Fitting an antibody to a basic, partly hydrophobic site on a JAB domain

A surface that mixes exposed leucines and tryptophans with arginines poses a chemical problem: a binder must cover the nonpolar groups while leaving the charges paired or solvated. Such a site lies across helices and neighbouring loops of a RadC-like JAB domain-containing protein from Sphingobium, the target here for an antibody Fv. All structures, and all gains, losses and unchanged outcomes, are computed estimates rather than measurements.

Target sequence: MEDIEIEIVILDEHWRSLHRLRPAEDWRATVRQLLQFKSRWLALHQRRRKDRMATPRPSDIALTRSLYRHLRPLDIILADHVIDARNDRFSFRAAGLL

Starting antibody: VH: EVQLVQSGAEVKKPGSSVKVSCKASGGSFIKDIISWVRQAPGQGLEWMGGIIVLADFANYAQKFQGRVTITADESTSTAYMELSSLRSEDTAVYYCARSLTLREWYLDSWGQGTLVTVSS VL: NFMLTQPHSVSESPGKTVTISCTRSSGDIGRHGAYWYQQRPGSAPTTVIYRNSNRPSGVPDRFSGSIDSSSNSASLTISGLKTEDEADYYCQSSDVILRIIVFGGGTKLTVL

Backbone model:
Amino acid sequence: MEDIEIEIVILDEHWRSLHRLRPAEDWRATVRQLLQFKSRWLALHQRRRKDRMATPRPSDIALTRSLYRHLRPLDIILADHVIDARNDRFSFRAAGLL
Amino acid sequence: EVQLVQSGAEVKKPGSSVKVSCKASGGSFIKDIISWVRQAPGQGLEWMGGIIVLADFANYAQKFQGRVTITADESTSTAYMELSSLRSEDTAVYYCARSLTLREWYLDSWGQGTLVTVSS
Amino acid sequence: NFMLTQPHSVSESPGKTVTISCTRSSGDIGRHGAYWYQQRPGSAPTTVIYRNSNRPSGVPDRFSGSIDSSSNSASLTISGLKTEDEADYYCQSSDVILRIIVFGGGTKLTVL
């Protein structure tokens, strides 16, 4: 079991989960899945199994910004990036980073 | 500036298929959304469907579902529209058109059109 | 799905103002967006209004677009009519979730 696990959550219009999938090397496959679900919303859910704190790292911020840039021309909304750690939870949207 | 150049006019018999090409130049094809719009003589514009090239994902108007296939070839920057089981009412000018984003869903560049005539 | 309804034809004299309507049968036209295209005989369409009220570069400011939320309609207004404005005009809207485009039936503008 990996120390860090990332899921992509495809959401409905009320931001409820429709489908969960693991990131592929080619993010285009993720976009195709979202389009097949007739959705325009997704979230990232990261779990840190060994870390106590969910403070975002520079690599997490870079990932979120890159994904936002690729999704924007397709009118796909990155609803949130949530990091869960053993004792902590961080939401990019709640922190004003989205 | 994006330019869309379509294949030439075709004359087809009922029951056959036609495949029209649309070559894009002057931009980044991978970022394009290519729509196909037809116009029968004396009639209005009718959206048939489109392809999001980046995702290789085509969506179709309900009227054409099952008869139309839209594809794209990134290596040649060319989109294709194939319409099967042709009927005389499919006689029309077929346009390809481009948009860069699904946010606005407007067609900001148009090909010159391809006349397809279906006659017995 | 939804339909867009336009008048079949309109006519007006040079120098005057004409308004072409486009009514959407369901879903808020302002949120989904309204787009207007001009098509002269033998030519591909060109955009005159995008995203409700914006003009592309090169489109004269006598072309304007507006939304009426109460009637769920868009309007294309052409002031100072010129004979070169004689054309077919199509409205377009979309469904941002289903990722489809719908055109209105078109309006033939005659400038007398």
């Amino acid at each position: 079991m990996e120390d860090i696990e990332i899921e992509i959550v495809i959401l409905d219009e009320h931001w409820r989960s429709l489908h969960r999938l693991r990131p592929a090397e080619d993010w285009r496959a993720t976009v195709r899945q979202l389009l097949q679900f007739k959705s325009r919303w997704l979230a990232l859910h990261q779990r840190r199994r060994k870390d106590r704190m969910a403070t975002p790292r520079p690599s997490d911020i870079a990932l979120t910004r890159s994904l936002y840039r690729h999704l924007r021309p397709l009118d796909i909304i990155l609803a949130d990036h949530v990091i869960d750690a053993r004792n902590d939870r961080f939401s990019f949207r709640a922190a004003g980073l989205l | 500036e994006v330019q869309l150049v379509q294949s030439g006019a075709e004359v087809k018999k009922p029951g056959s298929s036609v495949k029209v090409s649309c070559k894009a130049s002057g931009g980044s094809f991978i970022k394009d959304i290519i729509s196909w719009v037809r116009q029968a003589p004396g009639q209005g514009l009718e959206w048939m469907g489109g392809i999001i090239v980046l995702a290789d994902f085509a969506n179709y108007a309900q009227k054409f579902q099952g008869r139309v296939t839209i594809t794209a070839d990134e290596s040649t920057s060319t989109a294709y529209m194939e319409l099967s089981s042709l009927r005389s009412e499919d006689t029309a000018v077929y346009y390809c058109a481009r948009s860069l984003t699904l946010r606005e869903w407007y067609l900001d560049s148009w090909g010159q059109g391809t006349l397809v005539t279906v006659s017995s | 799905n939804f339909m867009l309804t336009q008048p079949h034809s309109v006519s007006e004299s040079p120098g005057k103002t004409v308004t072409i309507s486009c009514t959407r049968s369901s879903g808020d036209i302002g949120r989904h967006g309204a787009y207007w295209y001009q098509q002269r005989p033998g030519s591909a369409p060109t955009t005159v209004i995008y995203r409700n009220s914006n003009r592309p570069s090169g489109v004269p400011d006598r072309f304007s677009g507006s939304i009426d939320s109460s009637s769920n309609s868009a309007s294309l207004t052409i002031s100072g009519l010129k004979t070169e404005d004689e054309a077919d005009y199509y409205c377009q809207s979309s469904d941002v979730i289903l990722r489809i485009i719908v055109f209105g039936g078109g309006t033939k503008l005659t400038v007398l």

Numbering is sequential along each chain. Antibody residues are marked heavy or light, and unmarked residues belong to the target. Each trial is compared with the parent sequence, the best design so far, and only improvements are carried forward.

In trial 1, leucine in place of heavy Ile52 is predicted to leave binding about the same. Isoleucine rests against Leu35, whereas leucine only grazes Val31, Leu35 and Leu74. The looser fit of this equally hydrophobic isomer seems to cost little.

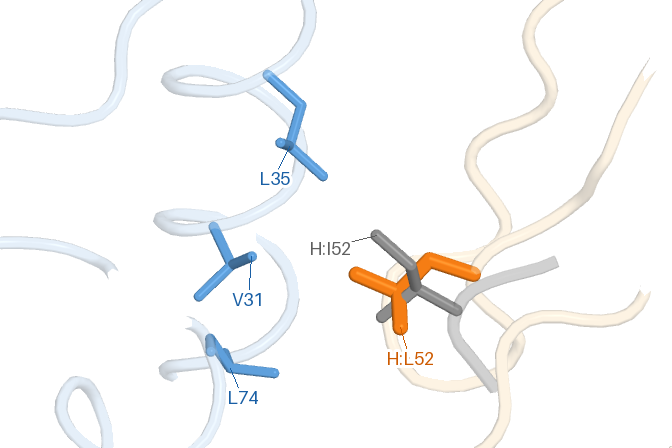
Leucine (orange) in place of heavy Ile52 (gray), with target Val31, Leu35 and Leu74 (blue). Each close-up shows one of several predicted models, with close polar atoms joined by dashes; the text follows the consensus of the predictions, so the two can differ.

Trial 2, with isoleucine in place of both heavy Phe57 and heavy Thr101, is predicted to impair binding greatly. The phenylalanine covers Leu35 and Gln36, and the threonine hydrogen-bonds to the Pro73 backbone. The variant cannot be placed reliably on the target, and losing the ring, the hydroxyl or both could be responsible.

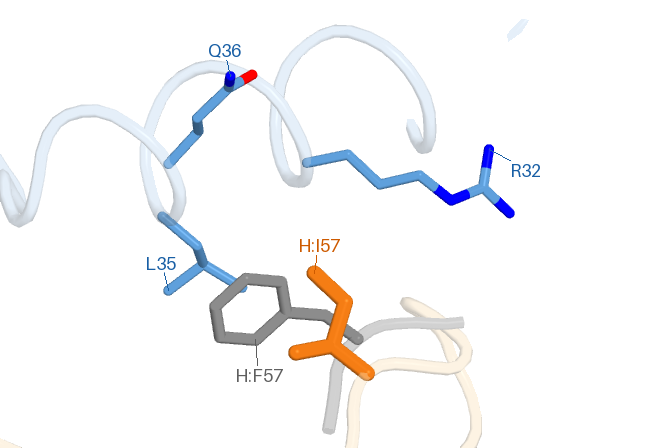
Isoleucine in place of heavy Phe57, with target Arg32, Leu35 and Gln36.

Glutamine in place of heavy Phe57, alone in trial 3, is predicted to impair binding. No dependable complex emerges, but a flexible amide is probably a poor substitute for a broad nonpolar ring over Leu35.

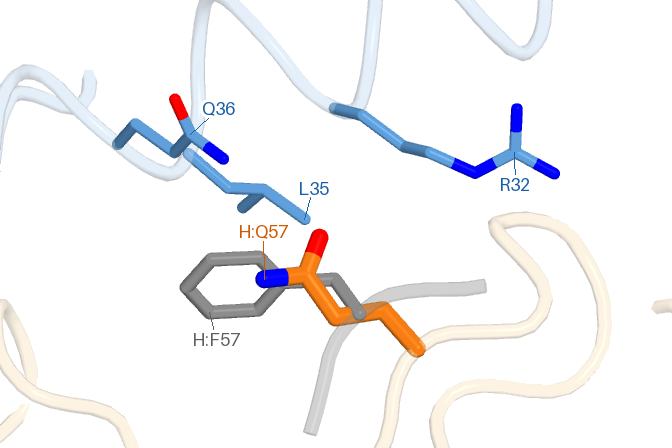
Glutamine in place of heavy Phe57, with target Arg32, Leu35 and Gln36.

Trial 4 puts arginine in place of heavy Leu102 and is predicted to impair binding. The leucine lies against Leu74 while its backbone hydrogen-bonds to that of Pro73. The variant's position is uncertain, though a charge plausibly suits this nonpolar contact badly.

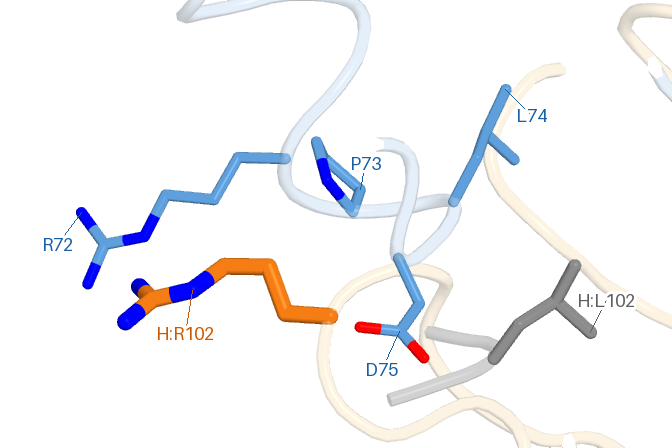
Arginine in place of heavy Leu102, overlaid on the parent pose, with target Arg72, Pro73, Leu74 and Asp75.

In trial 5, valine in place of heavy Leu54 and isoleucine in place of heavy Phe57 are predicted to impair binding. The leucine reaches Trp27, Arg28 and Leu74, and the ring reaches Leu35 and Gln36. Both smaller side chains may fall short, but there is no trustworthy structure to confirm this.

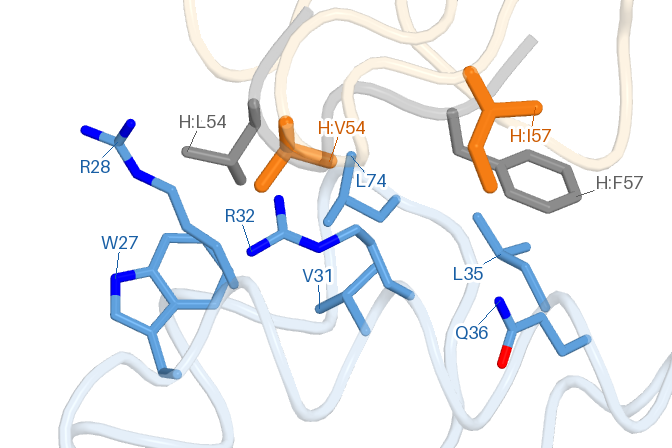
Valine in place of heavy Leu54 and isoleucine in place of heavy Phe57, with target residues including Trp27, Arg28, Leu35 and Gln36.

Trial 6 combines serine in place of heavy Leu102 with alanine in place of light Val96, and is predicted to impair binding. The complex is again poorly defined. Since the valine only brushes Arg40 and Asp75, removing the leucine from Leu74 is the likelier cause, although the two effects are not separated.

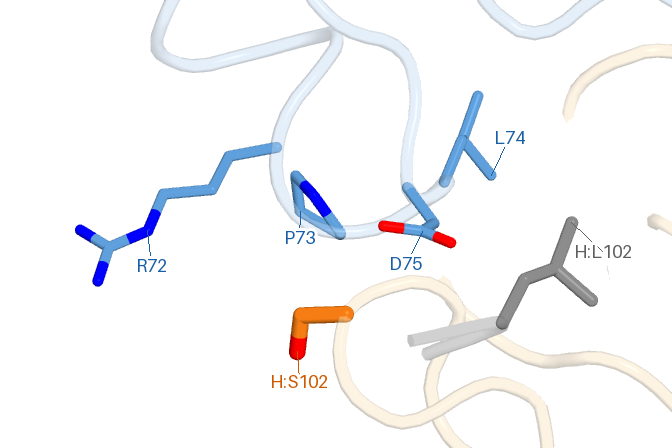
Serine in place of heavy Leu102, overlaid on the parent pose, with target Arg72, Pro73, Leu74 and Asp75.

Serine in place of heavy Asp32 and phenylalanine in place of heavy Leu54, in trial 7, are predicted to improve binding. The ring keeps the contacts with Trp27 and Arg28 and exchanges Leu74 for Val31, while its backbone gains a hydrogen bond to Arg28. A larger, flatter side chain may cover this helix better. Neither residue at heavy position 32 touches the target consistently. Both replacements enter the parent sequence.

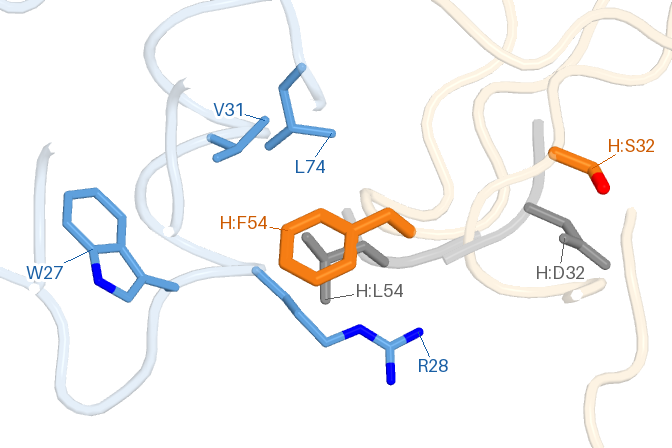
Phenylalanine in place of heavy Leu54 and serine in place of heavy Asp32, with target Trp27, Arg28, Val31 and Leu74.

Trial 8, with methionine in place of heavy Phe54 and glutamine in place of light Arg99, is predicted to impair binding. Methionine touches Trp27 and Leu74 but gives up the packing against Arg28 and Val31. Glutamine hydrogen-bonds to the Leu35 backbone, whereas arginine lies along Leu35 and bonds to the Ser39 backbone. Gains elsewhere, including heavy Leu102 against Ile76, apparently do not compensate.

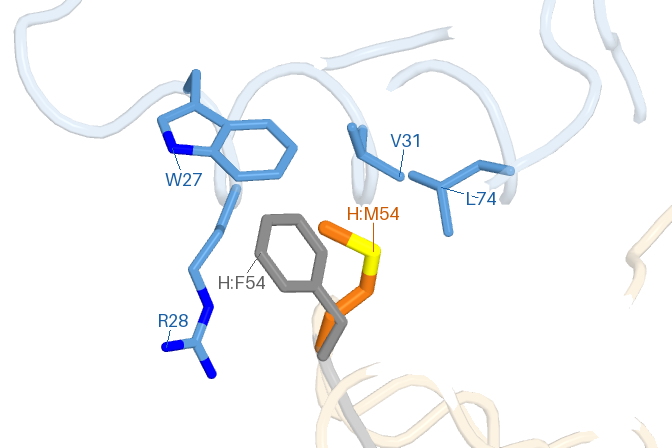
Methionine in place of heavy Phe54, with target Trp27, Arg28, Val31 and Leu74.

In trial 9, tyrosine in place of heavy Arg103 and phenylalanine in place of light Ile97 are predicted to impair binding severely. The arginine, although near the like charge of Arg40, forms a salt bridge with Asp75, while tyrosine finds no lasting contact. Light Phe97 keeps Trp41 but trades Arg40 for Glu13. Heavy Phe54 also loses its bond to Arg28, and heavy Ala55 its packing against Arg32, suggesting a disturbance across the interface.

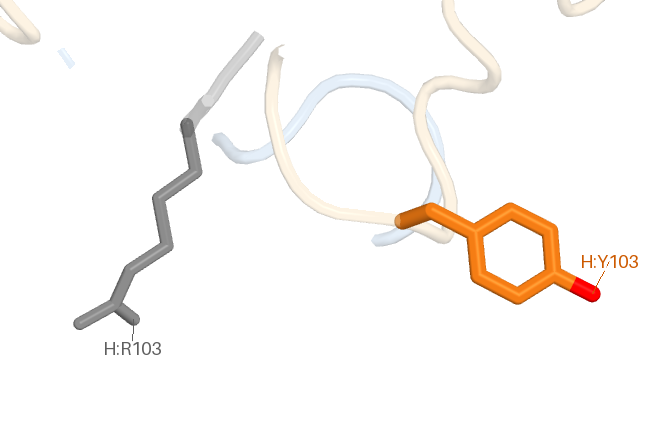
Tyrosine in place of heavy Arg103, with the parent antibody overlaid on the new pose.

Trial 10 puts valine in place of heavy Ala55 and lysine in place of heavy Arg103, and is predicted to impair binding. Valine keeps the backbone bond to Arg32 but leans on Arg28 and Val31 instead. Its bulk may crowd its neighbours, since heavy Ile52 leaves Leu35 and heavy Phe54 leaves Val31. Lysine touches Asp75 without the salt bridge and sits near Arg72.

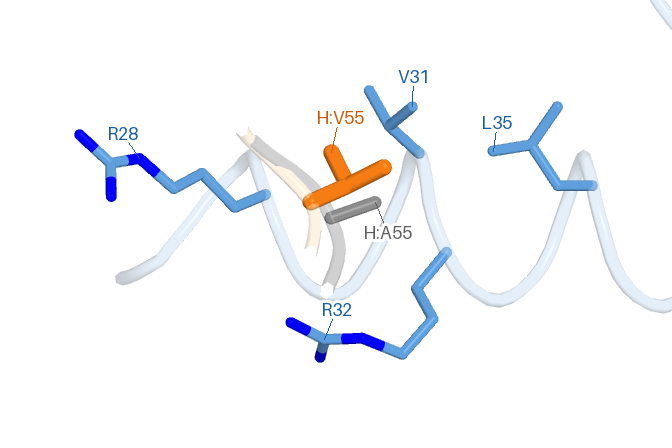
Valine in place of heavy Ala55, with target Arg28, Val31, Arg32 and Leu35.

Lysine in place of both heavy Arg103 and light Arg31, in trial 11, is predicted to improve binding. Heavy Lys103 loses the salt bridge but stays against Asp75 and clear of Arg40, perhaps easing repulsion. Light position 31 has no persistent contact before or after, while light Arg99 gains a hydrogen bond to the Phe37 backbone. Neither lysine can be credited alone, though the result casts suspicion on the valine in trial 10. Both are carried forward.

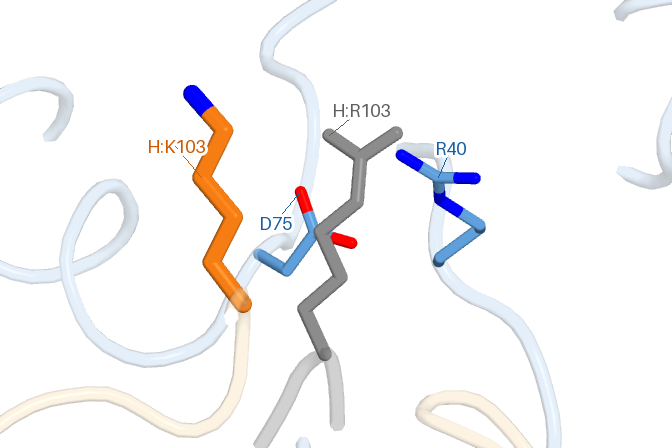
Lysine in place of heavy Arg103, with target Arg40 and Asp75.

With isoleucine in place of heavy Val53 in trial 12, predicted binding is essentially unchanged. Both residues merely skim Arg28, so the extra carbon appears to have little to cover.

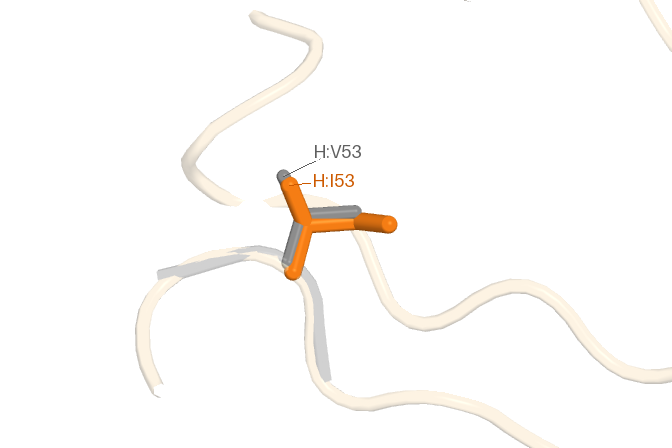
Isoleucine in place of heavy Val53.

Trial 13, with tyrosine in place of heavy Phe57 and threonine in place of heavy Lys103, is predicted to impair binding. Tyrosine preserves the ring's contacts and adds hydrogen bonds to Lys38 and the Leu35 backbone. Threonine still touches Asp75 but offers no opposite charge. That loss may outweigh the new bonds, as may a rearrangement in which heavy Phe54 moves from His70 to Leu74, heavy Ile52 leaves Leu74 and heavy Ala55 leaves Val31.

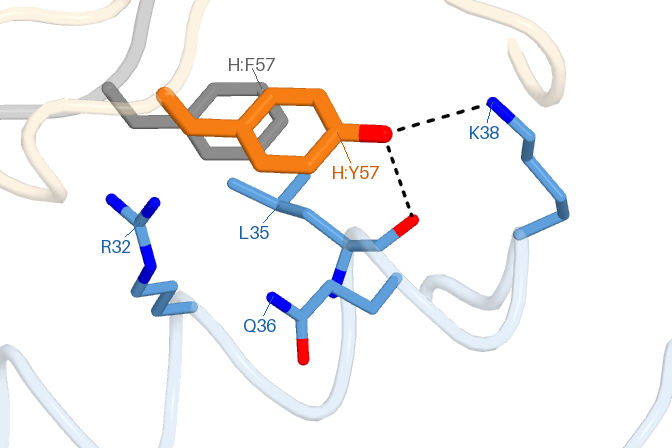
Tyrosine in place of heavy Phe57, with target Arg32, Leu35, Gln36 and Lys38.

In trial 14, leucine in place of heavy Phe54 is predicted to impair binding greatly. Leucine keeps Trp27 and Arg28, including the backbone hydrogen bond, but touches Leu74 instead of Val31 and His70. Heavy Ile30, heavy Ile52 and heavy Ala55 also lose packing. This lone reversal isolates the ring's value and suggests that it helps seat its neighbours.

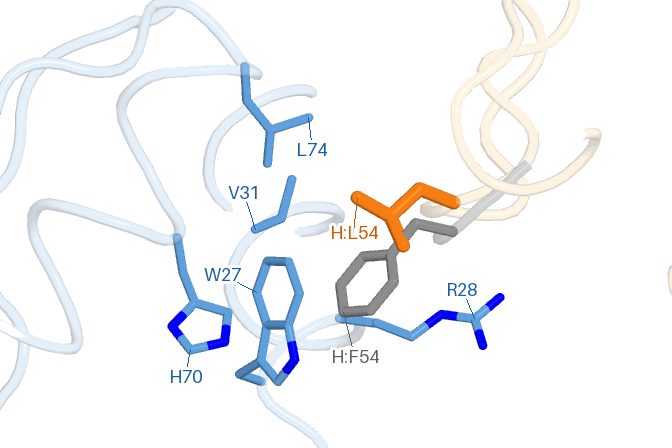
Leucine in place of heavy Phe54, with target Trp27, Arg28, Val31, His70 and Leu74.

Methionine in place of heavy Leu102 and leucine in place of heavy Lys103, in trial 15, are predicted to impair binding. Their contacts with Pro73, Leu74 and Asp75 persist, but a hydrocarbon now faces the aspartate's charge, probably an unfavourable pairing. As in trial 13, heavy Phe54 shifts from His70 to Leu74 and heavy Ile52 loses Leu74. Light Val96 also parts from Asp75.

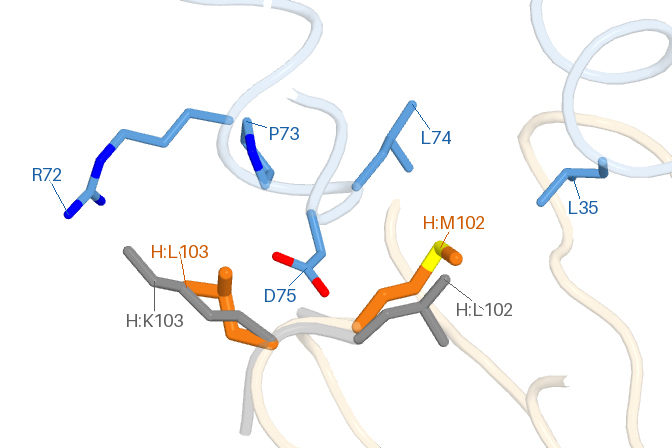
Methionine in place of heavy Leu102 and leucine in place of heavy Lys103, with target residues including Pro73, Leu74 and Asp75.

Trial 16 puts leucine in place of light Ile101 and is predicted to improve binding greatly. Neither isomer steadily touches the target, so direct contacts do not explain the gain. The altered branching may reposition the third light-chain binding loop, since light Val96 now meets Arg40 and light Arg99 bonds to the Ser39 backbone, although heavy Ile30 leaves Arg28. The replacement joins the parent sequence.

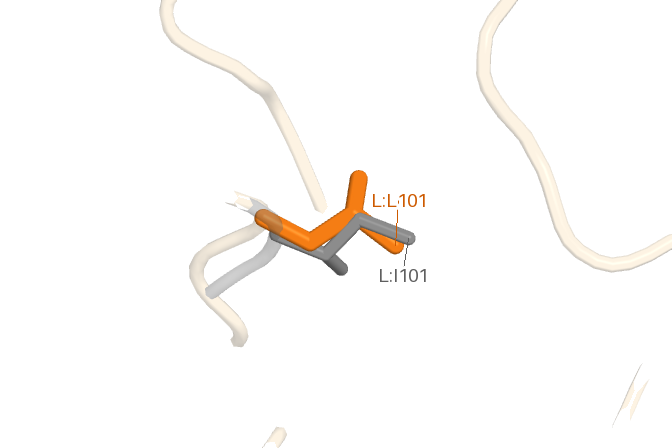
Leucine in place of light Ile101.

In trial 17, glycine in place of heavy Phe54 and isoleucine in place of heavy Phe57 are predicted to impair binding severely. Together the rings cover Trp27, Arg28, Val31, Leu35, Gln36 and His70. Without them no convincing complex is found, consistent with the loss of a major packing surface.

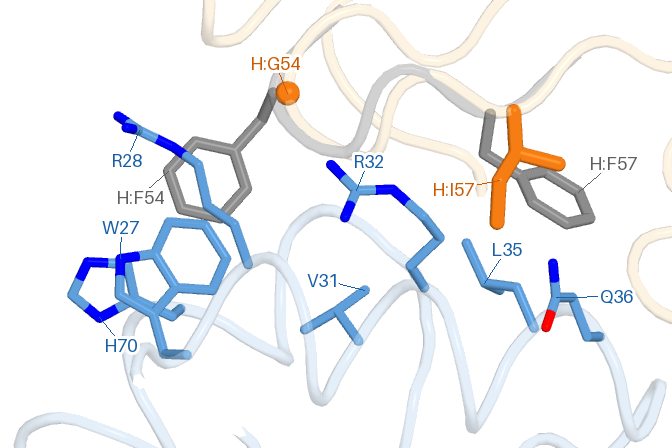
Glycine in place of heavy Phe54 and isoleucine in place of heavy Phe57, with target residues including Trp27, Val31, Leu35 and His70.

Serine in place of light Asp28, in trial 18, makes little difference to predicted binding. Neither residue holds a contact with the target, so this charge seems dispensable.

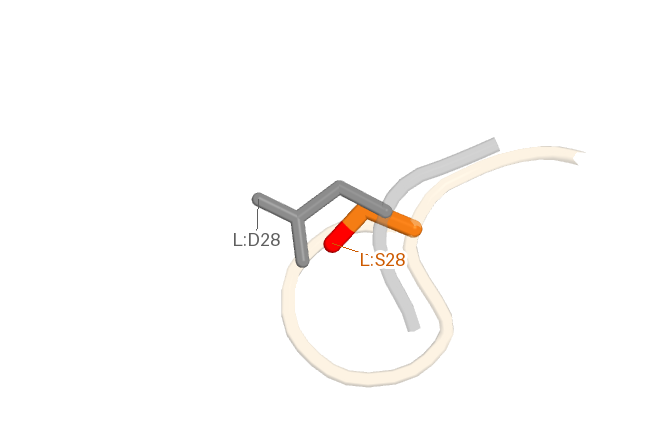
Serine in place of light Asp28.

The best design is that of trial 16, predicted to bind far better than the starting antibody, with a confidently modelled interface. It carries Ser32, Phe54 and Lys103 in the heavy chain, and Lys31 and Leu101 in the light chain.

Final antibody: VH: EVQLVQSGAEVKKPGSSVKVSCKASGGSFIKSIISWVRQAPGQGLEWMGGIIVFADFANYAQKFQGRVTITADESTSTAYMELSSLRSEDTAVYYCARSLTLKEWYLDSWGQGTLVTVSS VL: NFMLTQPHSVSESPGKTVTISCTRSSGDIGKHGAYWYQQRPGSAPTTVIYRNSNRPSGVPDRFSGSIDSSSNSASLTISGLKTEDEADYYCQSSDVILRILVFGGGTKLTVL

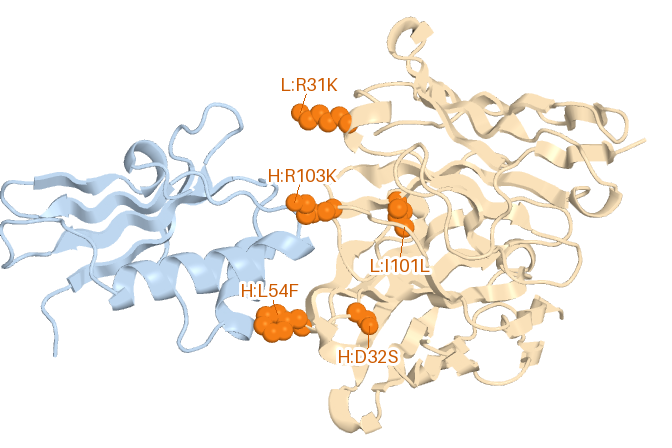
The final complex, with the target pale blue, the antibody pale orange and side chains that differ from the start as orange spheres.

The predictions favor phenylalanine at heavy position 54, against Trp27, Arg28, Val31 and His70, and at heavy position 57, against Leu35 and Gln36. They appear to prefer a small residue at heavy position 55 and accept isoleucine or leucine at heavy position 52. Heavy Asp56 and heavy Glu74 form modelled salt bridges with Arg32 and Arg28 respectively, though neither is tested. Across the site, the preferred pattern is heavy Thr101 and heavy Leu102 hydrogen-bonded to Pro73, with the leucine covering Leu74, and a positive side chain at heavy position 103 beside Asp75. Light Ile97 covers Arg40 and Trp41, light Arg99 bonds to the target's loop backbone, and light Leu101 seems to help indirectly. The predictions argue against shrinking either heavy-chain ring or making heavy position 102 polar and, less firmly because the evidence comes from paired replacements, against enlarging heavy position 55 or removing the charge at heavy position 103.